# A nanobody against the UPF0235 protein FI711_00055

An aspartate in a loop, just past a helix rich in alanine and leucine, was the most distinctive residue of this site on FI711_00055, a UPF0235 protein from the SAR202 cluster. The starting nanobody met it with polar side chains from CDR2, while CDR3 lay against the helix. Each effect reported here rests on how a model rated the interface in a predicted structure, so neither structures nor outcomes were measured.

Target sequence: MPLKKSESPQLPEAQSKEARCVLKVRVQAKASKNLVEGYVGDTFRLQVTAPPENGKANAAVIALLAAALDINRSRLTIIKGTRSRDKIVGVESLTLEEAGRRLTSATQ

Starting nanobody: QVQLVESGGGLVQAGGSLRLSCTASGRGFNIFTTAWFRQAPGKERDRVSAISRSGRSTWYHDSVKGRFTISRDNAKNTVYLQMNSLKPEDTAVYYCAATAFGVDAPESEYQYWGQGTQVTVSS

Here is the predicted structure of the unmutated complex.
């Protein structure tokens, strides 16, 4: 019978996929440690220990951003800059405002 | 530089409980994922549980799920492991460790480690 609805969490972050954003990031590879540094202008800076070649740095960038945003890695995709220090990263199911808030709190 | 110090280990009878604490110093609070690992004599070190920097995400090894609870108090820069219904096979040195990555990070990505605290569960 009827409804219950209400509350359904069947509409969690998956249903808010329409609320997505892109982040400008700048990456230092082969750094001494994995660390998020913070914003300089509209660009989020971070360091990874992984070397730059063969996608290793890119995988570490995704893992580090996922931890800083406290979301699953599968919600992050490098849209541009696969071979560049300057990357555009897409974020599913999170607004730019909320992503910025989380990234700022992760760089204290 | 992050320094991690474990406390709360000891000897307890099977079925008993202990609460381990891991206190961080150096970099301030809540900027790292923290995990507990354990190593029994002659065995490889295993990840027991992990908690994200915000506490929003947690992970547990299947052998401890339902019995152990990880939590954090970022005002005190401390992560706790409440261990209930302890069994002799939980006997190990328990290590606190921290990483900039998430709760799914493998052991090799943990950058900072405590010295360990012994937990012994007698039958």
């Amino acid at each position: 019978m009827p409804l219950k609805k209400s509350e359904s969490p069947q509409l969690p972050e998956a249903q808010s996929k329409e609320a997505r954003c892109v982040l400008k990031v700048r990456v230092q590879a082969k750094a001494s440690k994995n660390l998020v540094e913070g914003y300089v202008g509209d660009t989020f800076r971070l360091q990874v220990t992984a070397p730059p070649e063969n996608g290793k740095a890119n995988a570490a960038v995704i893992a580090l951003l996922a931890a800083a945003l406290d979301i699953n890695r599968s919600r992050l995709t490098i849209i541009k800059g696969t071979r560049s220090r300057d990357k555009i990263v897409g974020v599913e199911s999170l607004t730019l405002e909320e992503a910025g808030r989380r990234l700022t709190s992760a760089t204290q | 530089q992050v320094q991690l110090v474990e406390s709360g280990g000891g000897l307890v009878q099977a079925g008993g409980s202990l609460r381990l604490s891991c206190t961080a110093s150096g970099r301030g609070f809540n900027i790292f994922t923290t995990a507990w690992f354990r190593q029994a004599p002659g065995k490889e070190r295993d990840r027991v549980s992990a908690i994200s920097r915000s506490g929003r995400s947690t992970w547990y090894h299947d052998s401890v799920k339902g019995r152990f609870t990880i939590s954090r108090d970022n005002a005190k820069n401390t992560v706790y492991l409440q261990m209930n219904s302890l069994k002799p096979e939980d006997t190990a040195v328990y290590y606190c460790a921290a990483t900039a990555f998430g709760v799914d990070a493998p052991e090799s990505e943990y950058q900072y480690w405590g010295q360990g605290t012994q937990v012994t569960v007698s039958s």

Numbering runs sequentially along each chain, without an antibody scheme. Every swap was made in the nanobody and compared with the parent sequence, meaning the best design at that point.

## The aspartate loop and the neighboring helix

In trial 1, R56→W in CDR2 left predicted binding unchanged. The arginine had formed a salt bridge with the target's aspartate, D70, but had also sat near the like charge of target R102. Tryptophan lay against target D70 and P12, and the pose shifted so that binder I31 reached target A106 and T107. Losing an attraction and a repulsion together may have come out about even.

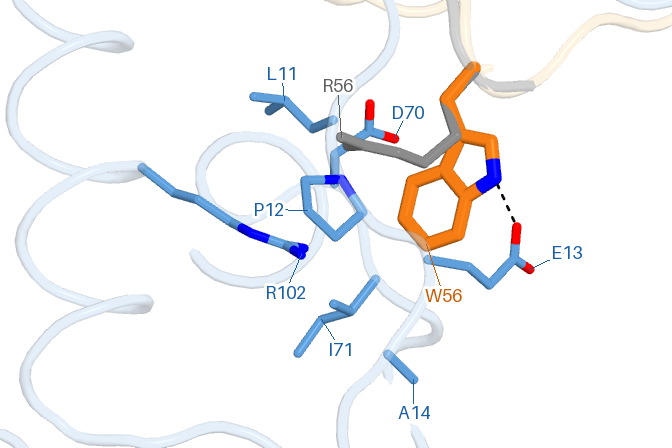
R56→W near target P12, D70 and R102, with the old binder laid onto the new pose, the old side chain in gray, the new one in orange and target residues in blue. Throughout, dashed lines are the polar contacts of just the one model drawn; the text counts only contacts that most of the models share.

Trial 2, F101→W in CDR3, was predicted to weaken binding greatly. Phenylalanine had rested on target N34 and on the nonpolar helix residues A60, A63 and L64. With tryptophan, the nanobody could not be placed reliably on the target. The larger ring may not have fitted this patch, though there were no dependable contacts to confirm that.

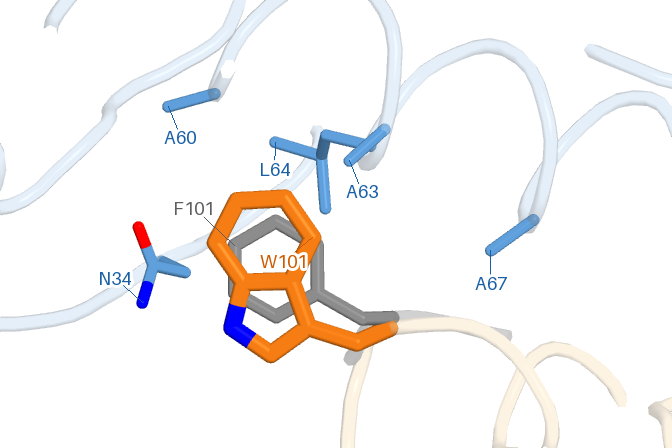
F101→W with target N34, A60, A63, L64 and A67.

R56→V, in trial 3, ranked about level with the parent sequence. Valine only grazed target D70, giving up the salt bridge, and binder S57 lost its hydrogen bond to the same aspartate. In the shifted pose, binder I31 met target A106 and binder Q111 bonded to the backbone of target N34. These gains may have offset the losses.

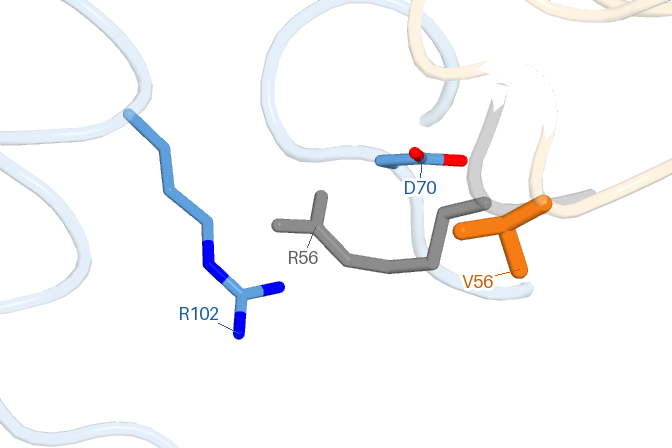
R56→V with target D70 and R102.

Trial 4 tested G102→F in CDR3, which gave a poorer predicted binder. Glycine had hardly reached target A67, whereas phenylalanine spread over target A66, A67, D70 and I71. The pose moved, and binder I31 picked up target Q108. The added contact did not account for the decline; possibly the loop needed glycine's flexibility, or the ring was poorly placed beside a charged group.

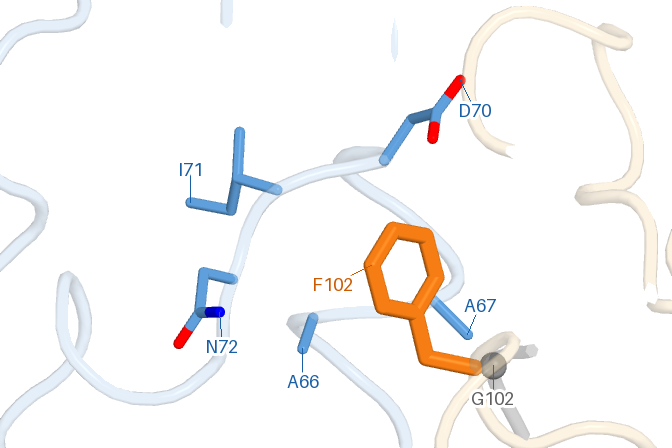
G102→F with target A66, A67, D70, I71 and N72.

F101→H was computed to be unfavorable in trial 5. Histidine merely brushed target A63 and A67, in place of phenylalanine's broad contact with the helix. As the pose shifted, binder F32 settled on target A67 and A68, but binder R53 lost its hydrogen bonds to target A68, R102 and S105. Taken with the tryptophan result, this suggested that the patch suited a nonpolar ring of about phenylalanine's size.

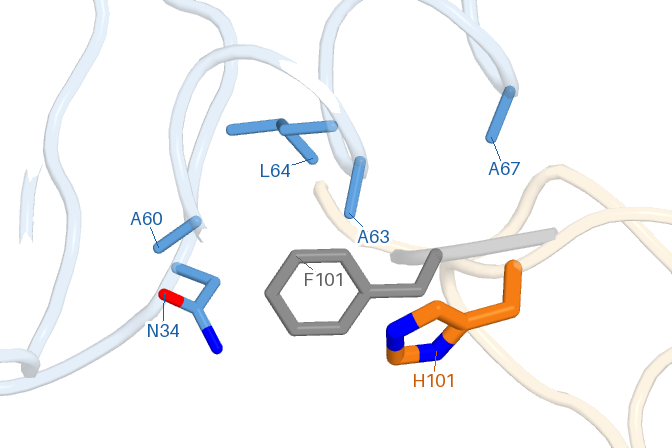
F101→H with target N34, A60, A63, L64 and A67.

With R56→I in trial 6, predicted binding was essentially unchanged. Isoleucine leaned on target D70 without arginine's salt bridge, and the hydrogen bond from binder S57 disappeared. Elsewhere, binder Q111 and Y112 gained hydrogen bonds to target N34 and K33, respectively. Since tryptophan, valine and isoleucine all did about as well as arginine, position 56 appeared tolerant in the starting design.

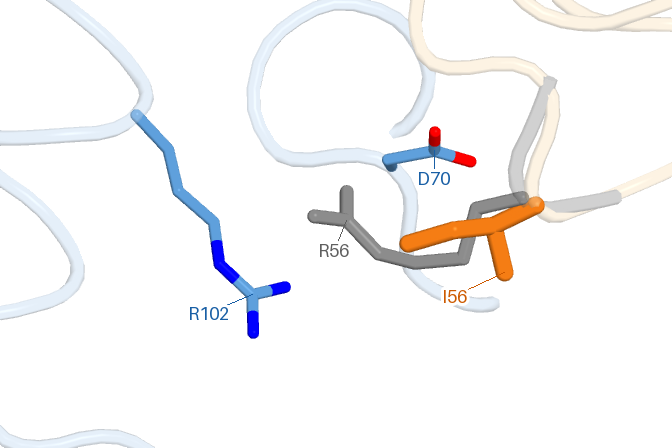
R56→I with target D70 and R102.

Trial 7 introduced S52→Y in CDR2 and ranked worse. Serine had been only marginally in contact with target D70. Tyrosine lay on target A67 and D70 and hydrogen-bonded to the backbone of A67 and A68, but the pose shifted and binder S54 lost its bond to D70. The rigid ring may have disturbed the small polar groups around the aspartate.

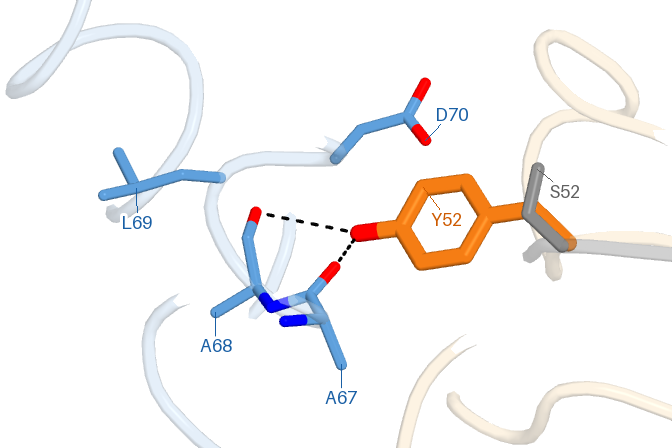
S52→Y with target A67, A68, L69 and D70.

S52→R, in trial 8, made no clear difference to predicted binding. Arginine turned serine's faint contact with target D70 into a salt bridge. The pose rearranged, bringing binder F29, N30 and F32 to target K33, V36 and A67, respectively, while binder R53 lost its hydrogen bonds. A complementary charge evidently brought no net gain when other contacts were traded away with it.

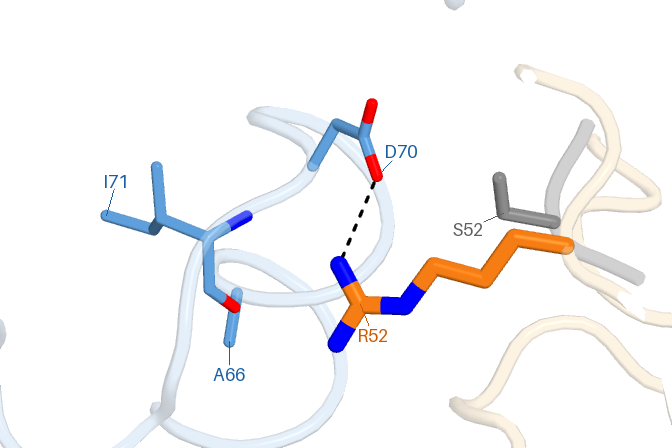
S52→R with target A66, D70 and I71.

## CDR2 and CDR1 along the helices

In trial 9, R53→W in CDR2 was predicted to strengthen binding, and the variant became the parent sequence. Arginine had hydrogen-bonded to target S105 and the backbone of A68 and R102, and had rested on A106. Tryptophan bonded to the backbone of target A67 and A68 and lay against S105 and A106. The pose shifted, putting binder I31 on target V36 and A106. The indole probably suited this spot because it could donate a hydrogen bond while covering small side chains with a broad, uncharged face.

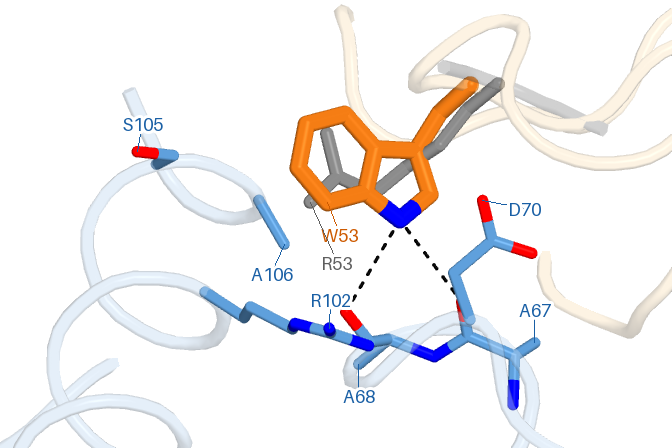
R53→W with target A67, A68, D70, R102, S105 and A106.

Trial 10, F32→L in CDR1, ranked about the same as the new parent sequence. Neither phenylalanine nor leucine kept a consistent contact with the target, although the pose moved and binder I31 left target V36. In this arrangement, position 32 seemed to contribute little.

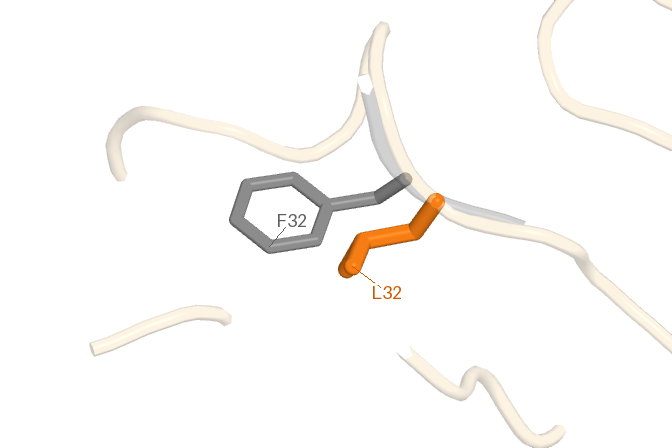
F32→L, with no target residue near enough to be drawn.

Predicted binding was sharply reduced by W53→D in trial 11. Tryptophan had bridged the target helix bearing A67 and A68 and the one bearing S105 and A106, and the aspartate variant had no trustworthy pose. Aspartate is short and cannot donate a hydrogen bond to a backbone carbonyl, as both arginine and tryptophan can. Its charge may also have been repelled by nearby target D70.

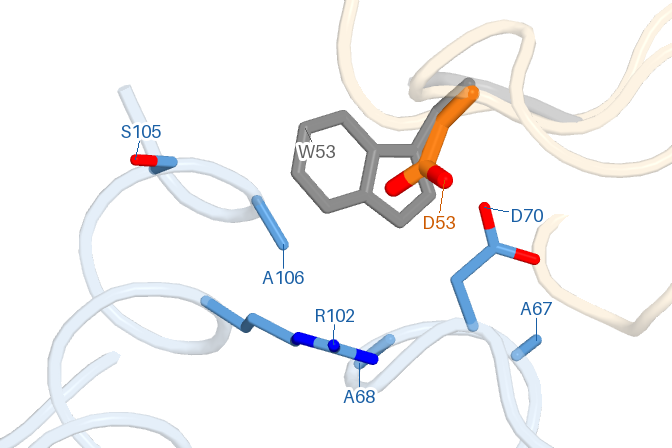
W53→D laid onto the earlier design's pose, with target A67, A68, D70, R102, S105 and A106.

## The rim and center of the interface

Trial 12, Q111→Y in CDR3, gave a better predicted binder and was carried forward along with W53. Glutamine had skimmed target K33 and N34, and tyrosine made no lasting target contact at all. However, the pose shifted: binder N30 and F32 came onto target V36, with N30 also bonding to its backbone. Binder I31 left target V36 and A106, and binder F101 left A60. The benefit therefore seemed indirect, perhaps arising from a better seating of CDR1 on the target's strand.

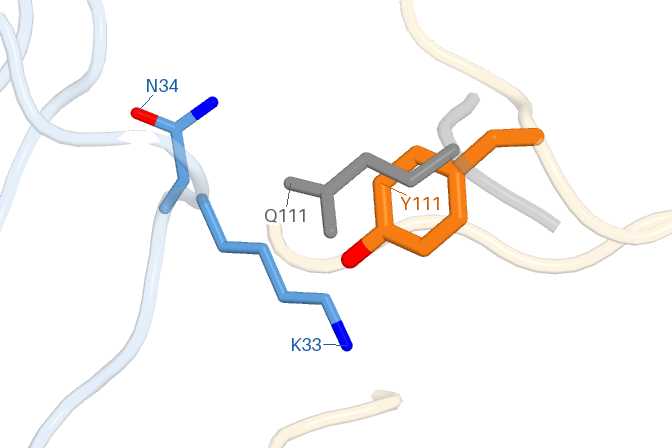
Q111→Y with target K33 and N34.

S57→T in CDR2 ranked far worse in trial 13. Threonine kept serine's hydrogen bond to target D70, so the local contacts did not explain the drop. Farther away, binder N30 lost its hold on target L35 and V36, while binder I31 and F32 gained contacts with target A106 and L35, respectively. The extra methyl group may have altered how the nanobody sat, at the expense of the strand contacts.

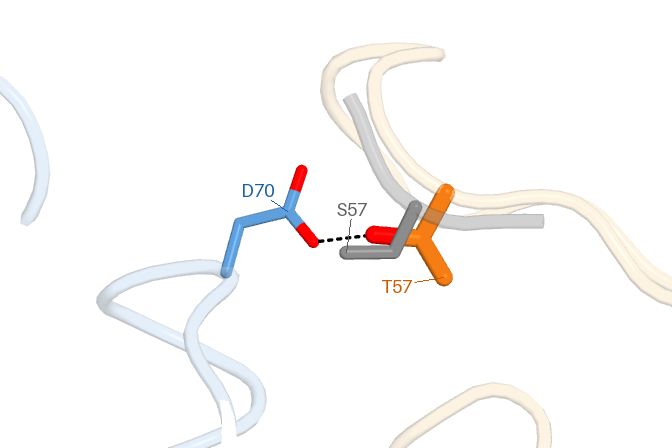
S57→T with target D70.

Trial 14 repeated F32→L in the current parent sequence, and it was computed to be strongly unfavorable. By then, phenylalanine was nestled among target V36, L64, A67, A68 and A106, and leucine held none of them steadily. Binder N30 also lost target V36, and the backbone of binder R56 lost a hydrogen bond to target D70. The swap that had been neutral in trial 10 was probably costly here because the ring had since become part of a hydrophobic center.

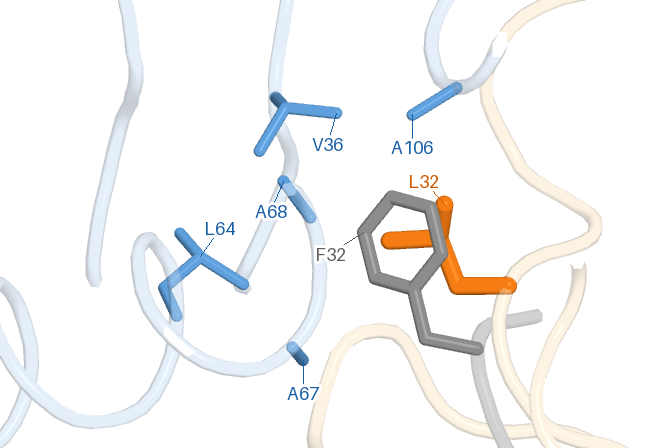
F32→L with target V36, L64, A67, A68 and A106.

## Charged residues at the edges

In trial 15, D104→T in CDR3 was predicted to weaken binding substantially. Aspartate had formed a salt bridge with target R73, whereas neutral threonine found no stable partner. Binder Y111 gained packing and hydrogen bonds with target N34, and binder W53 stopped packing against target A68. The new contacts apparently could not make up for those losses, which suggested that R73 favored an acidic partner.

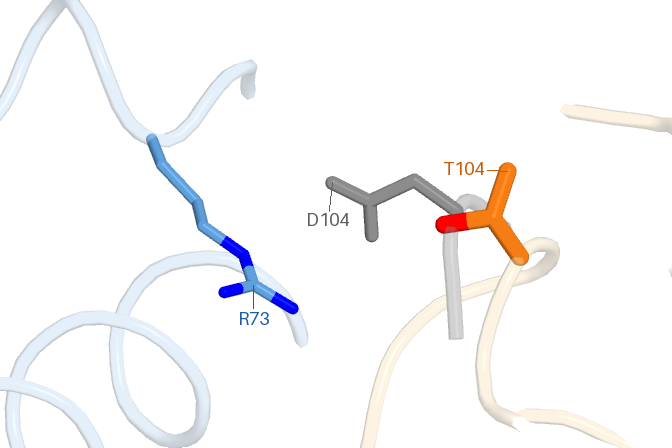
D104→T with target R73.

Predicted binding was improved by F29→E in CDR1 in trial 16, and the swap was kept. Phenylalanine had made no regular contact with the target. Glutamate lay along target K33 and hydrogen-bonded to the backbone of N34. Binder E109 also gained a salt bridge with target R73, while binder N30 lost its packing on target V36 but kept the backbone bond. An acidic side chain plausibly suited this lysine-bearing loop, although no salt bridge with K33 appeared and the gain may have come partly from E109.

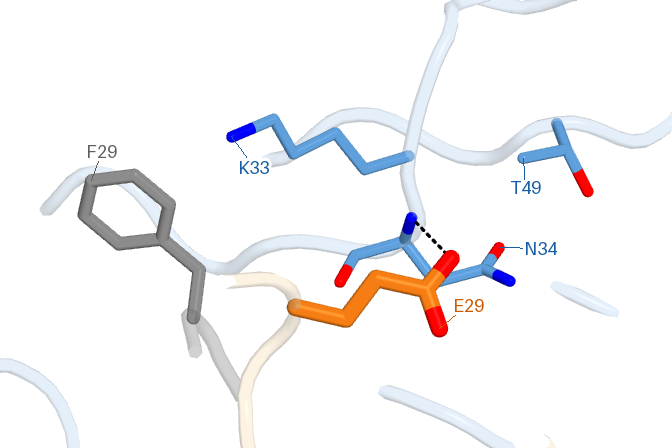
F29→E with target K33, N34 and T49, the old binder laid onto the new pose.

## What this target wants from a binder

The best design combined R53→W, Q111→Y and F29→E. It ranked far better than the starting nanobody, and its interface was predicted with confidence.

Final nanobody: QVQLVESGGGLVQAGGSLRLSCTASGRGENIFTTAWFRQAPGKERDRVSAISWSGRSTWYHDSVKGRFTISRDNAKNTVYLQMNSLKPEDTAVYYCAATAFGVDAPESEYYYWGQGTQVTVSS

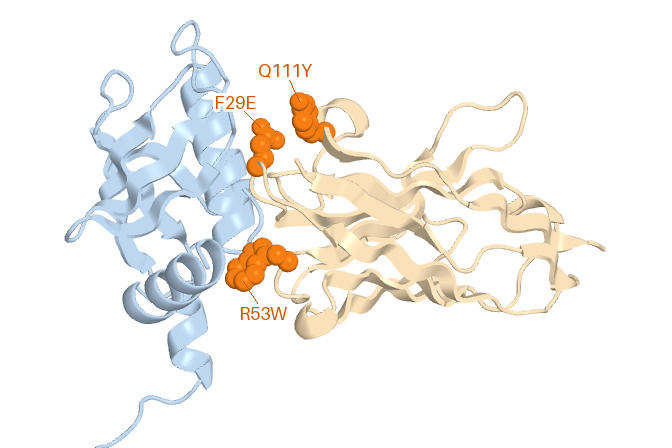
The whole final complex, with the target in pale blue, the binder in pale orange and the side chains that differ from the start as orange spheres.

The predictions favored aromatic side chains over the target's nonpolar surface. Binder F32 covered target V36, L64, A67, A68 and A106, and binder F101 sat on A63 and L64. Binder W53 combined packing across the helices with hydrogen bonds to the target backbone. Tyrosine was preferred to glutamine at binder position 111, apparently through its effect on the pose.

Around that center, the predictions favored small hydroxyl groups at target D70, supplied by binder S52, S54 and S57. Target R73 was paired with acidic residues, binder D104 and E109, while binder E29 and N30 bonded to the backbone of target N34 and V36. Binder R56 ended in a salt bridge with target E98, though it had been replaceable in the starting pose.

The computed outcomes argued against tryptophan or histidine at binder position 101, aspartate at 53, large rings at 52 or 102, and threonine at 57 or 104. They also argued against leucine at 32 once the phenylalanine there was engaged with the target. Additional contacts alone did not ensure better predicted binding, and a position that was tolerant in one pose could be demanding in another.